Biochemist: An asparagine sits amid methionine, leucine and valine side chains on a helix of our target, a bacterial GatB/YqeY domain-containing protein. The target's sequence is: MIIEEIKKANIQAMKDKDQKARAIYSVIMNKHLMATVDARTNGKEVDDADMVRIIQKTIKELEEERDNYKKVGNLEEVESIEYQKSLLEKYLPKLLSNEEIKAIIMTLDDKTVPSVMRHFKTNYNGKCDMKAVSDVLKTL

The starting design, an 82-residue minibinder, is: SPLPPFPSLRQRVFFPALGVGRRLLERGKASRDPGEKRSLLEDAERFFERFQESFGGDPQIPDASSRTNEESLAETRRLIAQ

Here is the predicted structure of the unmutated complex.
Amino acid sequence: MIIEEIKKANIQAMKDKDQKARAIYSVIMNKHLMATVDARTNGKEVDDADMVRIIQKTIKELEEERDNYKKVGNLEEVESIEYQKSLLEKYLPKLLSNEEIKAIIMTLDDKTVPSVMRHFKTNYNGKCDMKAVSDVLKTL
Amino acid sequence: SPLPPFPSLRQRVFFPALGVGRRLLERGKASRDPGEKRSLLEDAERFFERFQESFGGDPQIPDASSRTNEESLAETRRLIAQ
Repeated sequence: MIIEEIKKANIQAMKDKDQKARAIYSVIMNKHLMATVDARTNGKEVDDADMVRIIQKTIKELEEERDNYKKVGNLEEVESIEYQKSLLEKYLPKLLSNEEIKAIIMTLDDKTVPSVMRHFKTNYNGKCDMKAVSDVLKTL
Repeated sequence: SPLPPFPSLRQRVFFPALGVGRRLLERGKASRDPGEKRSLLEDAERFFERFQESFGGDPQIPDASSRTNEESLAETRRLIAQ
């Protein structure tokens, strides 16, 4: 489970005195706790798909913070944020590239939009960006 | 023009986390169902403990927020012990 790996990585960051890693792992662990309480309202648990969504959103938030530091010329913090992003990217699934998406589409007998979208949703769930699939279809 | 100061990602997370914990505590205090009350208070306790673990001693966290968390944790633990 991704959350258990992050907890372990946070313990290692504490041993290594890596304050930037601890900071971002603490953010993820707090987001996970908030999501856990929310999920319990519906009798559910936070799974790895939820953790991927949490991490993806956190990366977007880091990019906002990085851009703000860039605008004020604090390049030391920009570098720290790029490091934090790299730590989180390790837990994300490797997404299909546009070239890989195109190659798969070319193997399908039925290349209509509904059929292609169903194929990727069924067979590549969590492994592709569905917007990217749609965008590649538009180029064909 | 220069951009105004902006809150860090950690600050953006700790405020909601403290808020969720405080809302759970208030709901637990108001609940008349012993099972619900205990569940709400235990969840609140976990939020205040996680806050302390994550942000205790952090210079970016206002002293008032840290004190609120410490007081809330102490109150929650008293209520659970009853």

How do they meet?

Structural biologist: The binder's first two helices cover that asparagine, target Asn30, and its nonpolar neighbors. Its opening loop and the start of its first helix meet a more acidic helix around target Glu61 and Glu65. All the structures and outcomes here are computed for the interface, not measured.

Biochemist: With that design as the baseline, what does Arg12→His in the binder's first helix do?

Structural biologist: Predicted affinity is about the same. Arginine rests against target Glu61, while histidine finds no lasting partner, so that contact seems dispensable. Arg12 stays.

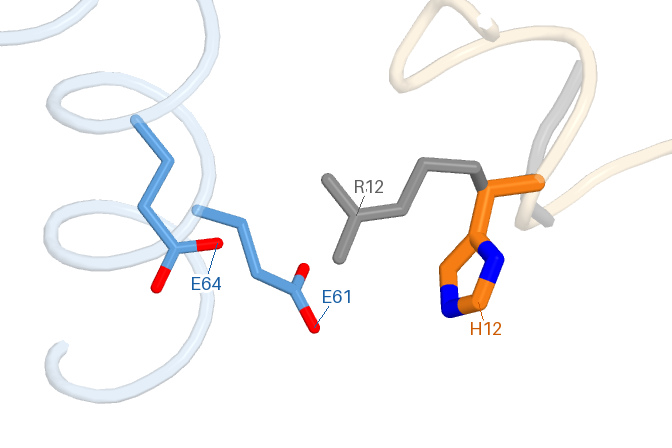
Arg12→His beside target Glu61 and Glu64, with the old side chain gray, the new one orange and target residues blue. Dashes in these pictures mark polar contacts in a single prediction; some don't hold up in repeat predictions, and the text doesn't count them.

Biochemist: And Arg50→Val, in the second helix?

Structural biologist: It is computed to be neutral and is not kept. Arginine lies along target Met29, Asn30 and Leu33 and hydrogen-bonds to the Met29 backbone. Valine only grazes target Ser26 and Asn30, which suggests that arginine's contacts bring little net benefit.

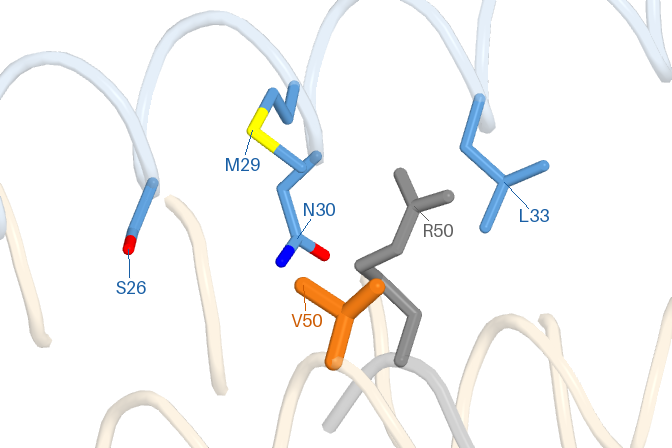
Arg50→Val with target Ser26, Met29, Asn30 and Leu33.

Biochemist: What about Leu3→Tyr in the opening loop together with Leu9→Glu in the first helix?

Structural biologist: Predicted binding hardly changes, so the baseline stands. Tyrosine loses leucine's contact with target Lys71. Glu9 still fits against target Val27, Glu61 and Leu62, and adds contact with Thr58 and a salt bridge to Lys31. Repulsion from target Glu61 may offset that gain, though the paired substitutions cannot be separated.

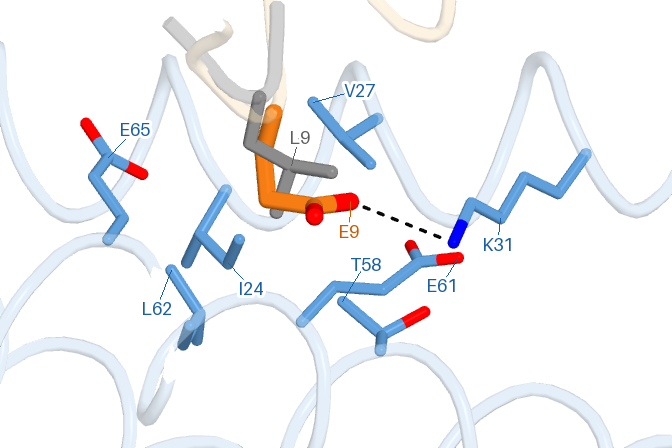
Leu9→Glu among target Val27, Lys31, Thr58, Glu61, Leu62 and Glu65.

Biochemist: How does Arg12→Asn fare with Phe55→His, in the second helix?

Structural biologist: The pair is predicted to bind more weakly and is dropped. In the baseline, Arg12 meets target Glu61 and Phe55 brushes target Asn30. The variant cannot be placed reliably on the target, so its contacts offer no explanation.

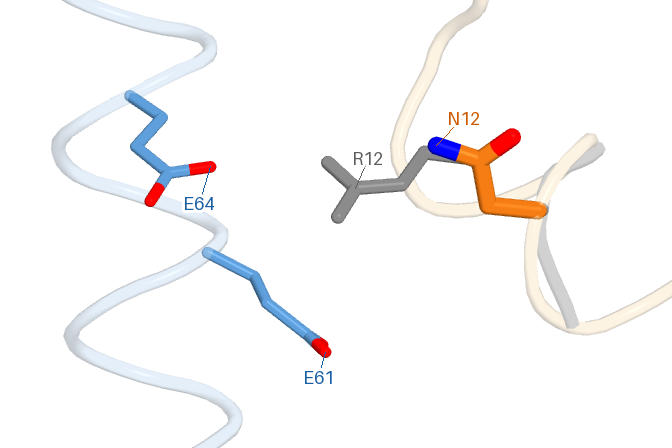
Arg12→Asn with target Glu61 and Glu64.

Biochemist: What happens with Phe6→Ile in the opening loop?

Structural biologist: Predicted affinity holds level, and Phe6 remains. Its ring lies against target Asn68 and Tyr69, whereas isoleucine makes no consistent contact. Binder Phe14 picks up target Val27, which may compensate.

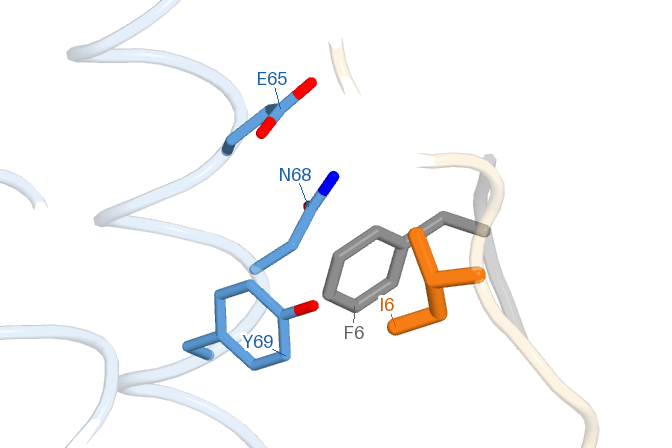
Phe6→Ile near target Glu65, Asn68 and Tyr69.

Biochemist: And Arg50→Leu?

Structural biologist: This design is predicted to bind much more tightly and becomes the baseline. Leucine gives up the backbone hydrogen bond but still covers target Met29, Asn30 and Leu33, and binder Val20 gains contact with target Met34. The patch probably prefers a nonpolar side chain with enough reach: valine falls short, while arginine reaches but brings a charge that is costly to shield from water.

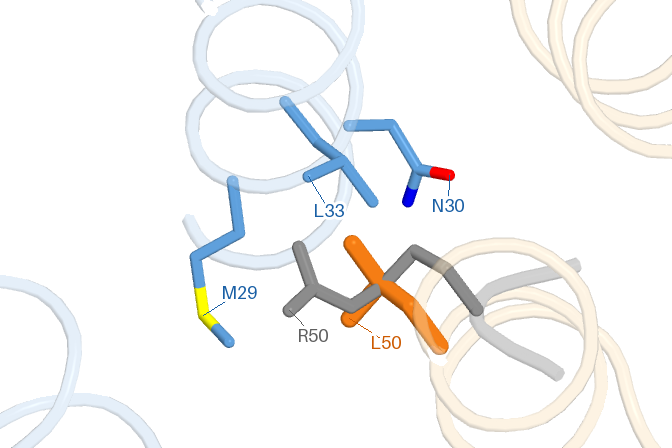
Arg50→Leu against target Met29, Asn30 and Leu33.

Biochemist: What about Ser8→Thr in the opening loop with Arg46→Glu in the second helix?

Structural biologist: Predicted affinity is higher, and both are carried forward. Threonine settles against target Glu65, which serine only skims. Glu46 keeps arginine's contact with target Leu33 while removing a positive charge near target Arg40. Binder Arg10 also gains a hydrogen bond to the backbone of target Ala23. Closer packing and reduced repulsion are both plausible, but the trial isolates neither.

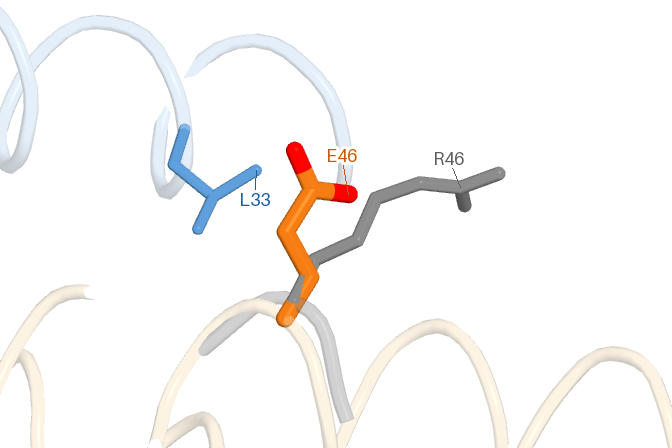
Arg46→Glu beside target Leu33.

Biochemist: How does Asp43→Ser, in the second helix, compare?

Structural biologist: There is no clear shift in predicted binding, so Asp43 stays. Its salt bridge to target Arg40 disappears, and serine merely brushes target Val37, where binder Val20 takes over from Leu24. The bridge may be worth little, as is common when water competes for the charges.

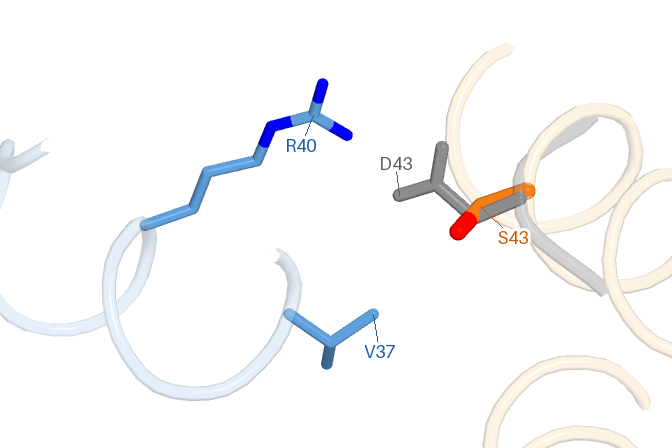
Asp43→Ser with target Val37 and Arg40.

Biochemist: What does Arg12→Met do?

Structural biologist: It leaves predicted affinity about where it is and is not adopted. In this baseline arginine forms a salt bridge with target Glu64, while methionine has no stable partner. As with histidine, losing arginine's contact appears to cost little.

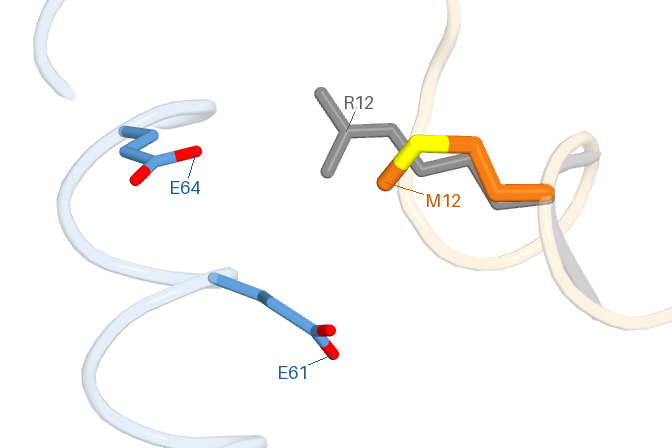
Arg12→Met near target Glu61 and Glu64.

Biochemist: And Ser65→Ala, in the binder's third helix?

Structural biologist: The computed effect is negligible, and the baseline is unchanged. Neither side chain stays in touch with the target, so removing the hydroxyl presumably alters little at the interface.

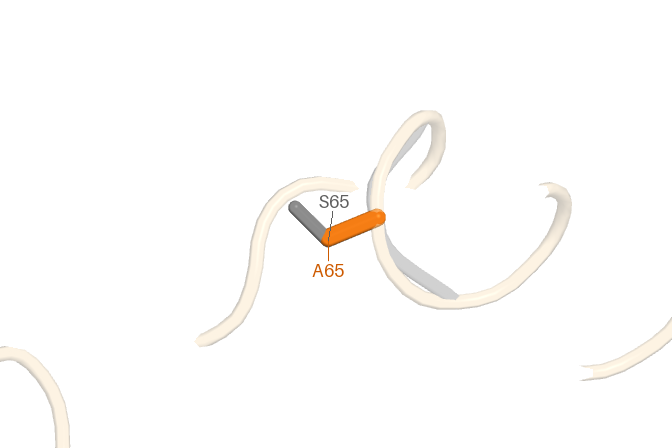
Ser65→Ala, with no target residue close enough to draw.

Biochemist: What about Pro16→Met in the first helix?

Structural biologist: It is predicted to bind about as tightly, so proline remains. Methionine leans on target Met34, which proline scarcely reaches. However, binder Phe6 loses target Val72 and binder Arg12 loses its bridge to target Glu64, so the changes may cancel.

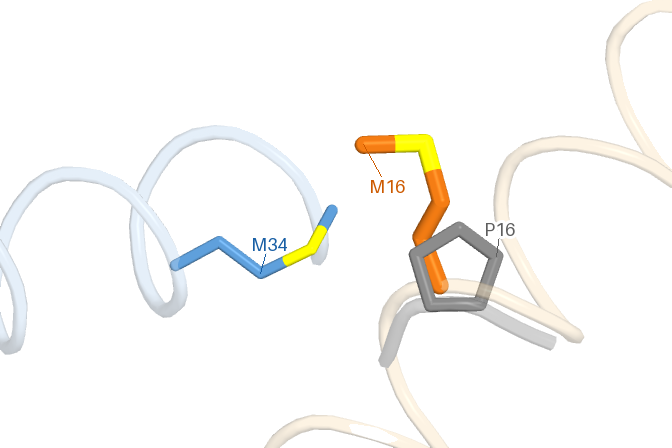
Pro16→Met beside target Met34.

Biochemist: How does Phe51→Ile in the second helix fare?

Structural biologist: It is computed to be favorable and joins the baseline. Phenylalanine has no persistent target contact and isoleucine only grazes target Asn30, so the benefit is probably indirect, perhaps through how the helices sit. Binder Val13 gains packing with target Val27 and Lys31, and binder Arg12 bridges to target Glu61. Meanwhile, binder Thr8 and Phe55 ease away from target Glu65 and Asn30, respectively.

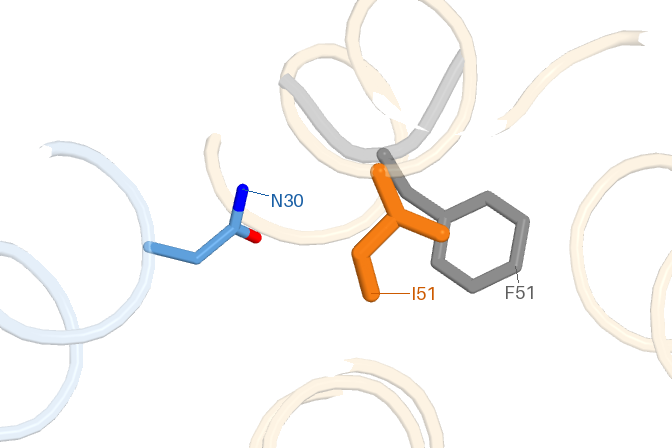
Phe51→Ile near target Asn30.

Biochemist: And Leu9→Ser combined with Phe55→Leu?

Structural biologist: Predicted affinity is far lower, and neither is kept. Serine retains the backbone hydrogen bond to target Glu65 and bonds to it through its side chain too, but loses leucine's packing against target Val27, Glu61 and Leu62. Leu55 loses phenylalanine's light touch on target Asn30, and binder Pro4 and Pro5 leave target Tyr69 and Val72. Lost bulk at position 9 is a plausible cause, since the longer glutamate preserves that packing. Yet Phe55 also changes in the earlier unfavorable pair, so it may matter too.

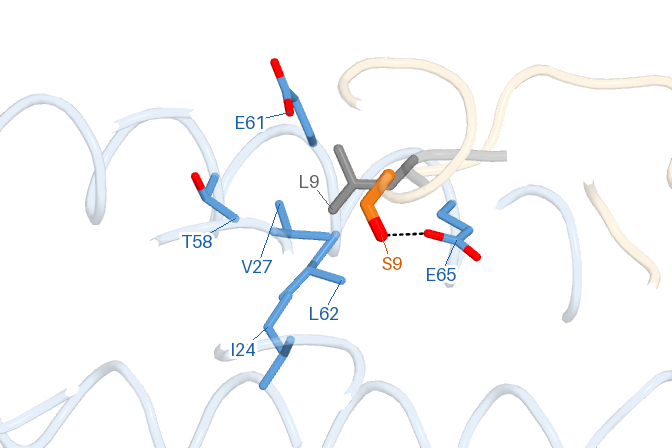
Leu9→Ser among target Val27, Glu61, Leu62 and Glu65.

Biochemist: What does Gln60→Arg do, in the loop after the second helix?

Structural biologist: Predicted binding is essentially unchanged, so glutamine stays. It hardly reaches target Tyr69, whereas arginine hydrogen-bonds to that residue and forms a salt bridge with target Glu77. The contacts do not explain the absence of a gain.

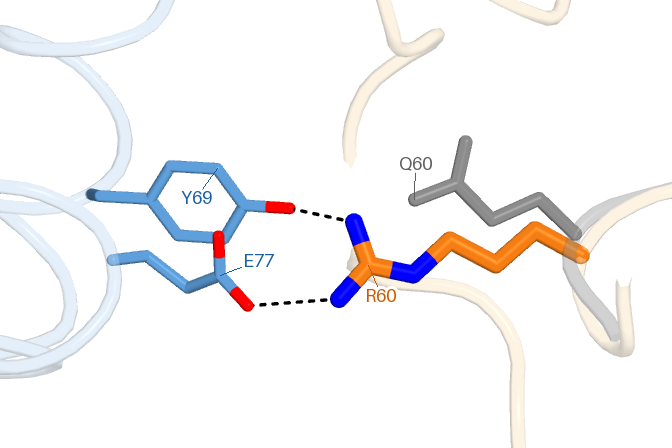
Gln60→Arg with target Tyr69 and Glu77.

Biochemist: What about Ser54→Tyr in the second helix?

Structural biologist: That variant is predicted to bind much more weakly and is set aside. Serine hydrogen-bonds to target Asn30. Tyrosine bonds instead to target Asn10 and lies against Ser26 and Met29, while binder Val13 and Ala17 lose target Lys31 and Met34. The large ring probably both sacrifices a well-placed bond and disturbs the neighboring helix's fit.

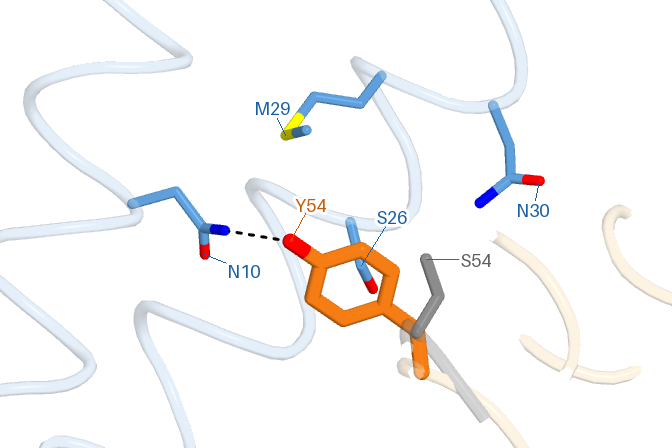
Ser54→Tyr with target Asn10, Ser26, Met29 and Asn30.

Biochemist: And Asp43→Thr?

Structural biologist: It is neutral in the predictions, and the baseline holds. The salt bridge to target Arg40 gives way to glancing contact with that residue and target Val37. As with serine, the charge seems optional.

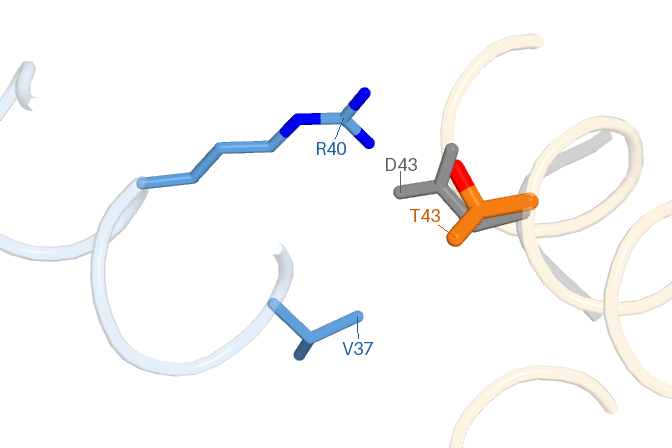
Asp43→Thr beside target Val37 and Arg40.

Biochemist: How does Pro4→Gly in the opening loop compare?

Structural biologist: Predicted affinity is similar, so Pro4 is retained. Glycine loses proline's contact with target Tyr69, and binder Pro5 and Phe6 let go of target Val72 and Tyr69. Binder Leu3 instead settles against target Glu65, Asn68 and Tyr69, suggesting that the loop has alternative ways to cover this surface.

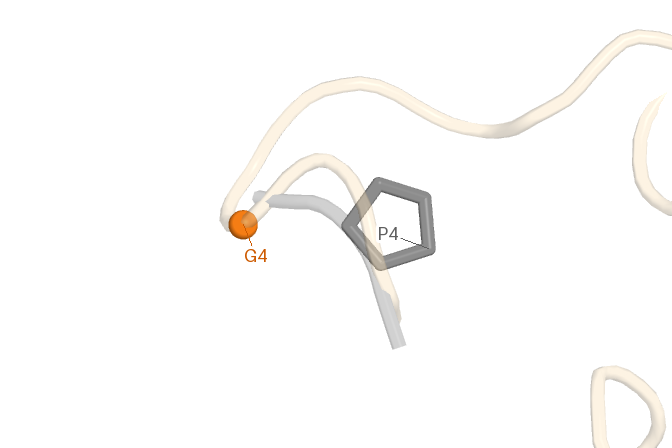
Pro4→Gly, with the old binder laid onto the new pose and no target residue close enough to draw.

Biochemist: What about Leu24→Phe in the first helix with Asp43→Glu?

Structural biologist: Together they make little computed difference, and neither is adopted. Phenylalanine rests on target Val37 as leucine does, and glutamate preserves the salt bridge to target Arg40. The larger side chains apparently do the same jobs.

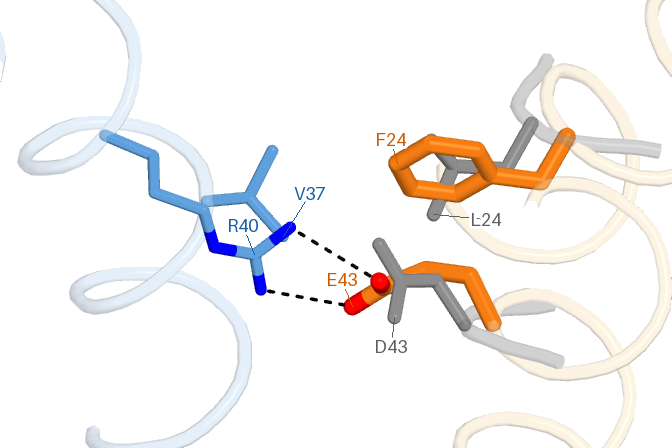
Asp43→Glu and Leu24→Phe with target Val37 and Arg40.

Biochemist: And Leu24→Met?

Structural biologist: Predicted binding stays level, and leucine remains. Methionine makes the same contact with target Val37, so this spot seems to accept various sizable nonpolar side chains.

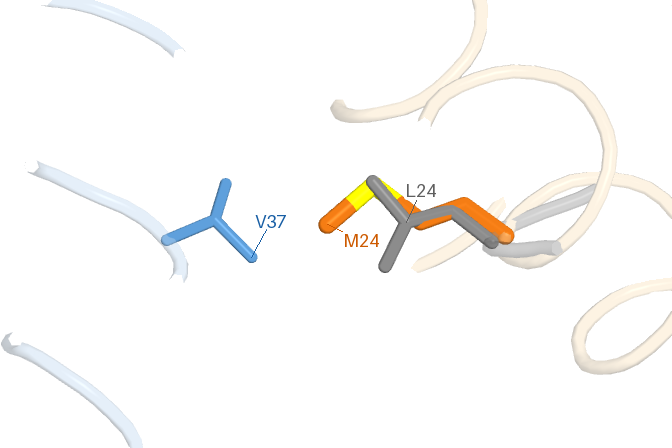
Leu24→Met against target Val37.

Biochemist: Which design comes out best overall?

Structural biologist: The one carrying Ser8→Thr, Arg46→Glu, Arg50→Leu and Phe51→Ile. It is predicted to bind far more tightly than the start, with a confidently modelled interface. Its sequence is: SPLPPFPTLRQRVFFPALGVGRRLLERGKASRDPGEKRSLLEDAEEFFELIQESFGGDPQIPDASSRTNEESLAETRRLIAQ

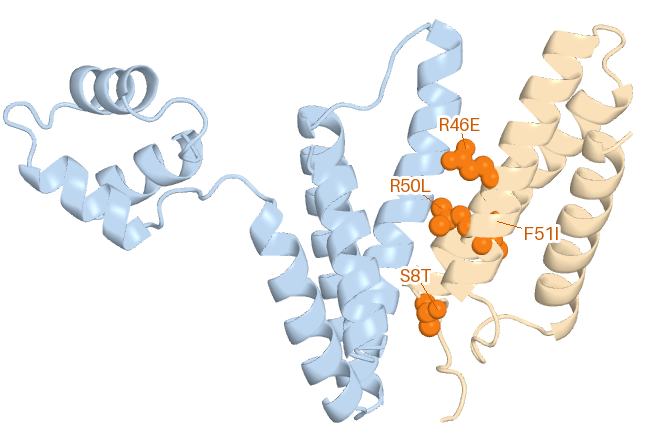
The whole final complex, with the target pale blue, the binder pale orange and side chains that differ from the start as orange spheres.

Biochemist: So what does this target want from a binder?

Structural biologist: The predictions favor nonpolar cover around target Asn30, with a small hydrogen-bonding partner for the asparagine itself, as binder Ser54 provides. At binder position 50, leucine suits target Met29 and Leu33 better than arginine or valine. Binder Val13, Ala17, Val20, Leu24 and Phe47 extend the cover from target Val27 to Val37, while binder Leu9 reaches between target Val27 and Leu62. Isoleucine is preferred to phenylalanine at binder position 51, and Thr8 and Glu46 are favored as a pair.

The opening loop tolerates several changes, and salt bridges from binder positions 12, 43 and 60 add little predicted affinity. The predictions argue against a bulky ring at position 54, and against shrinking Leu9 while replacing Phe55, whose separate contributions remain unresolved.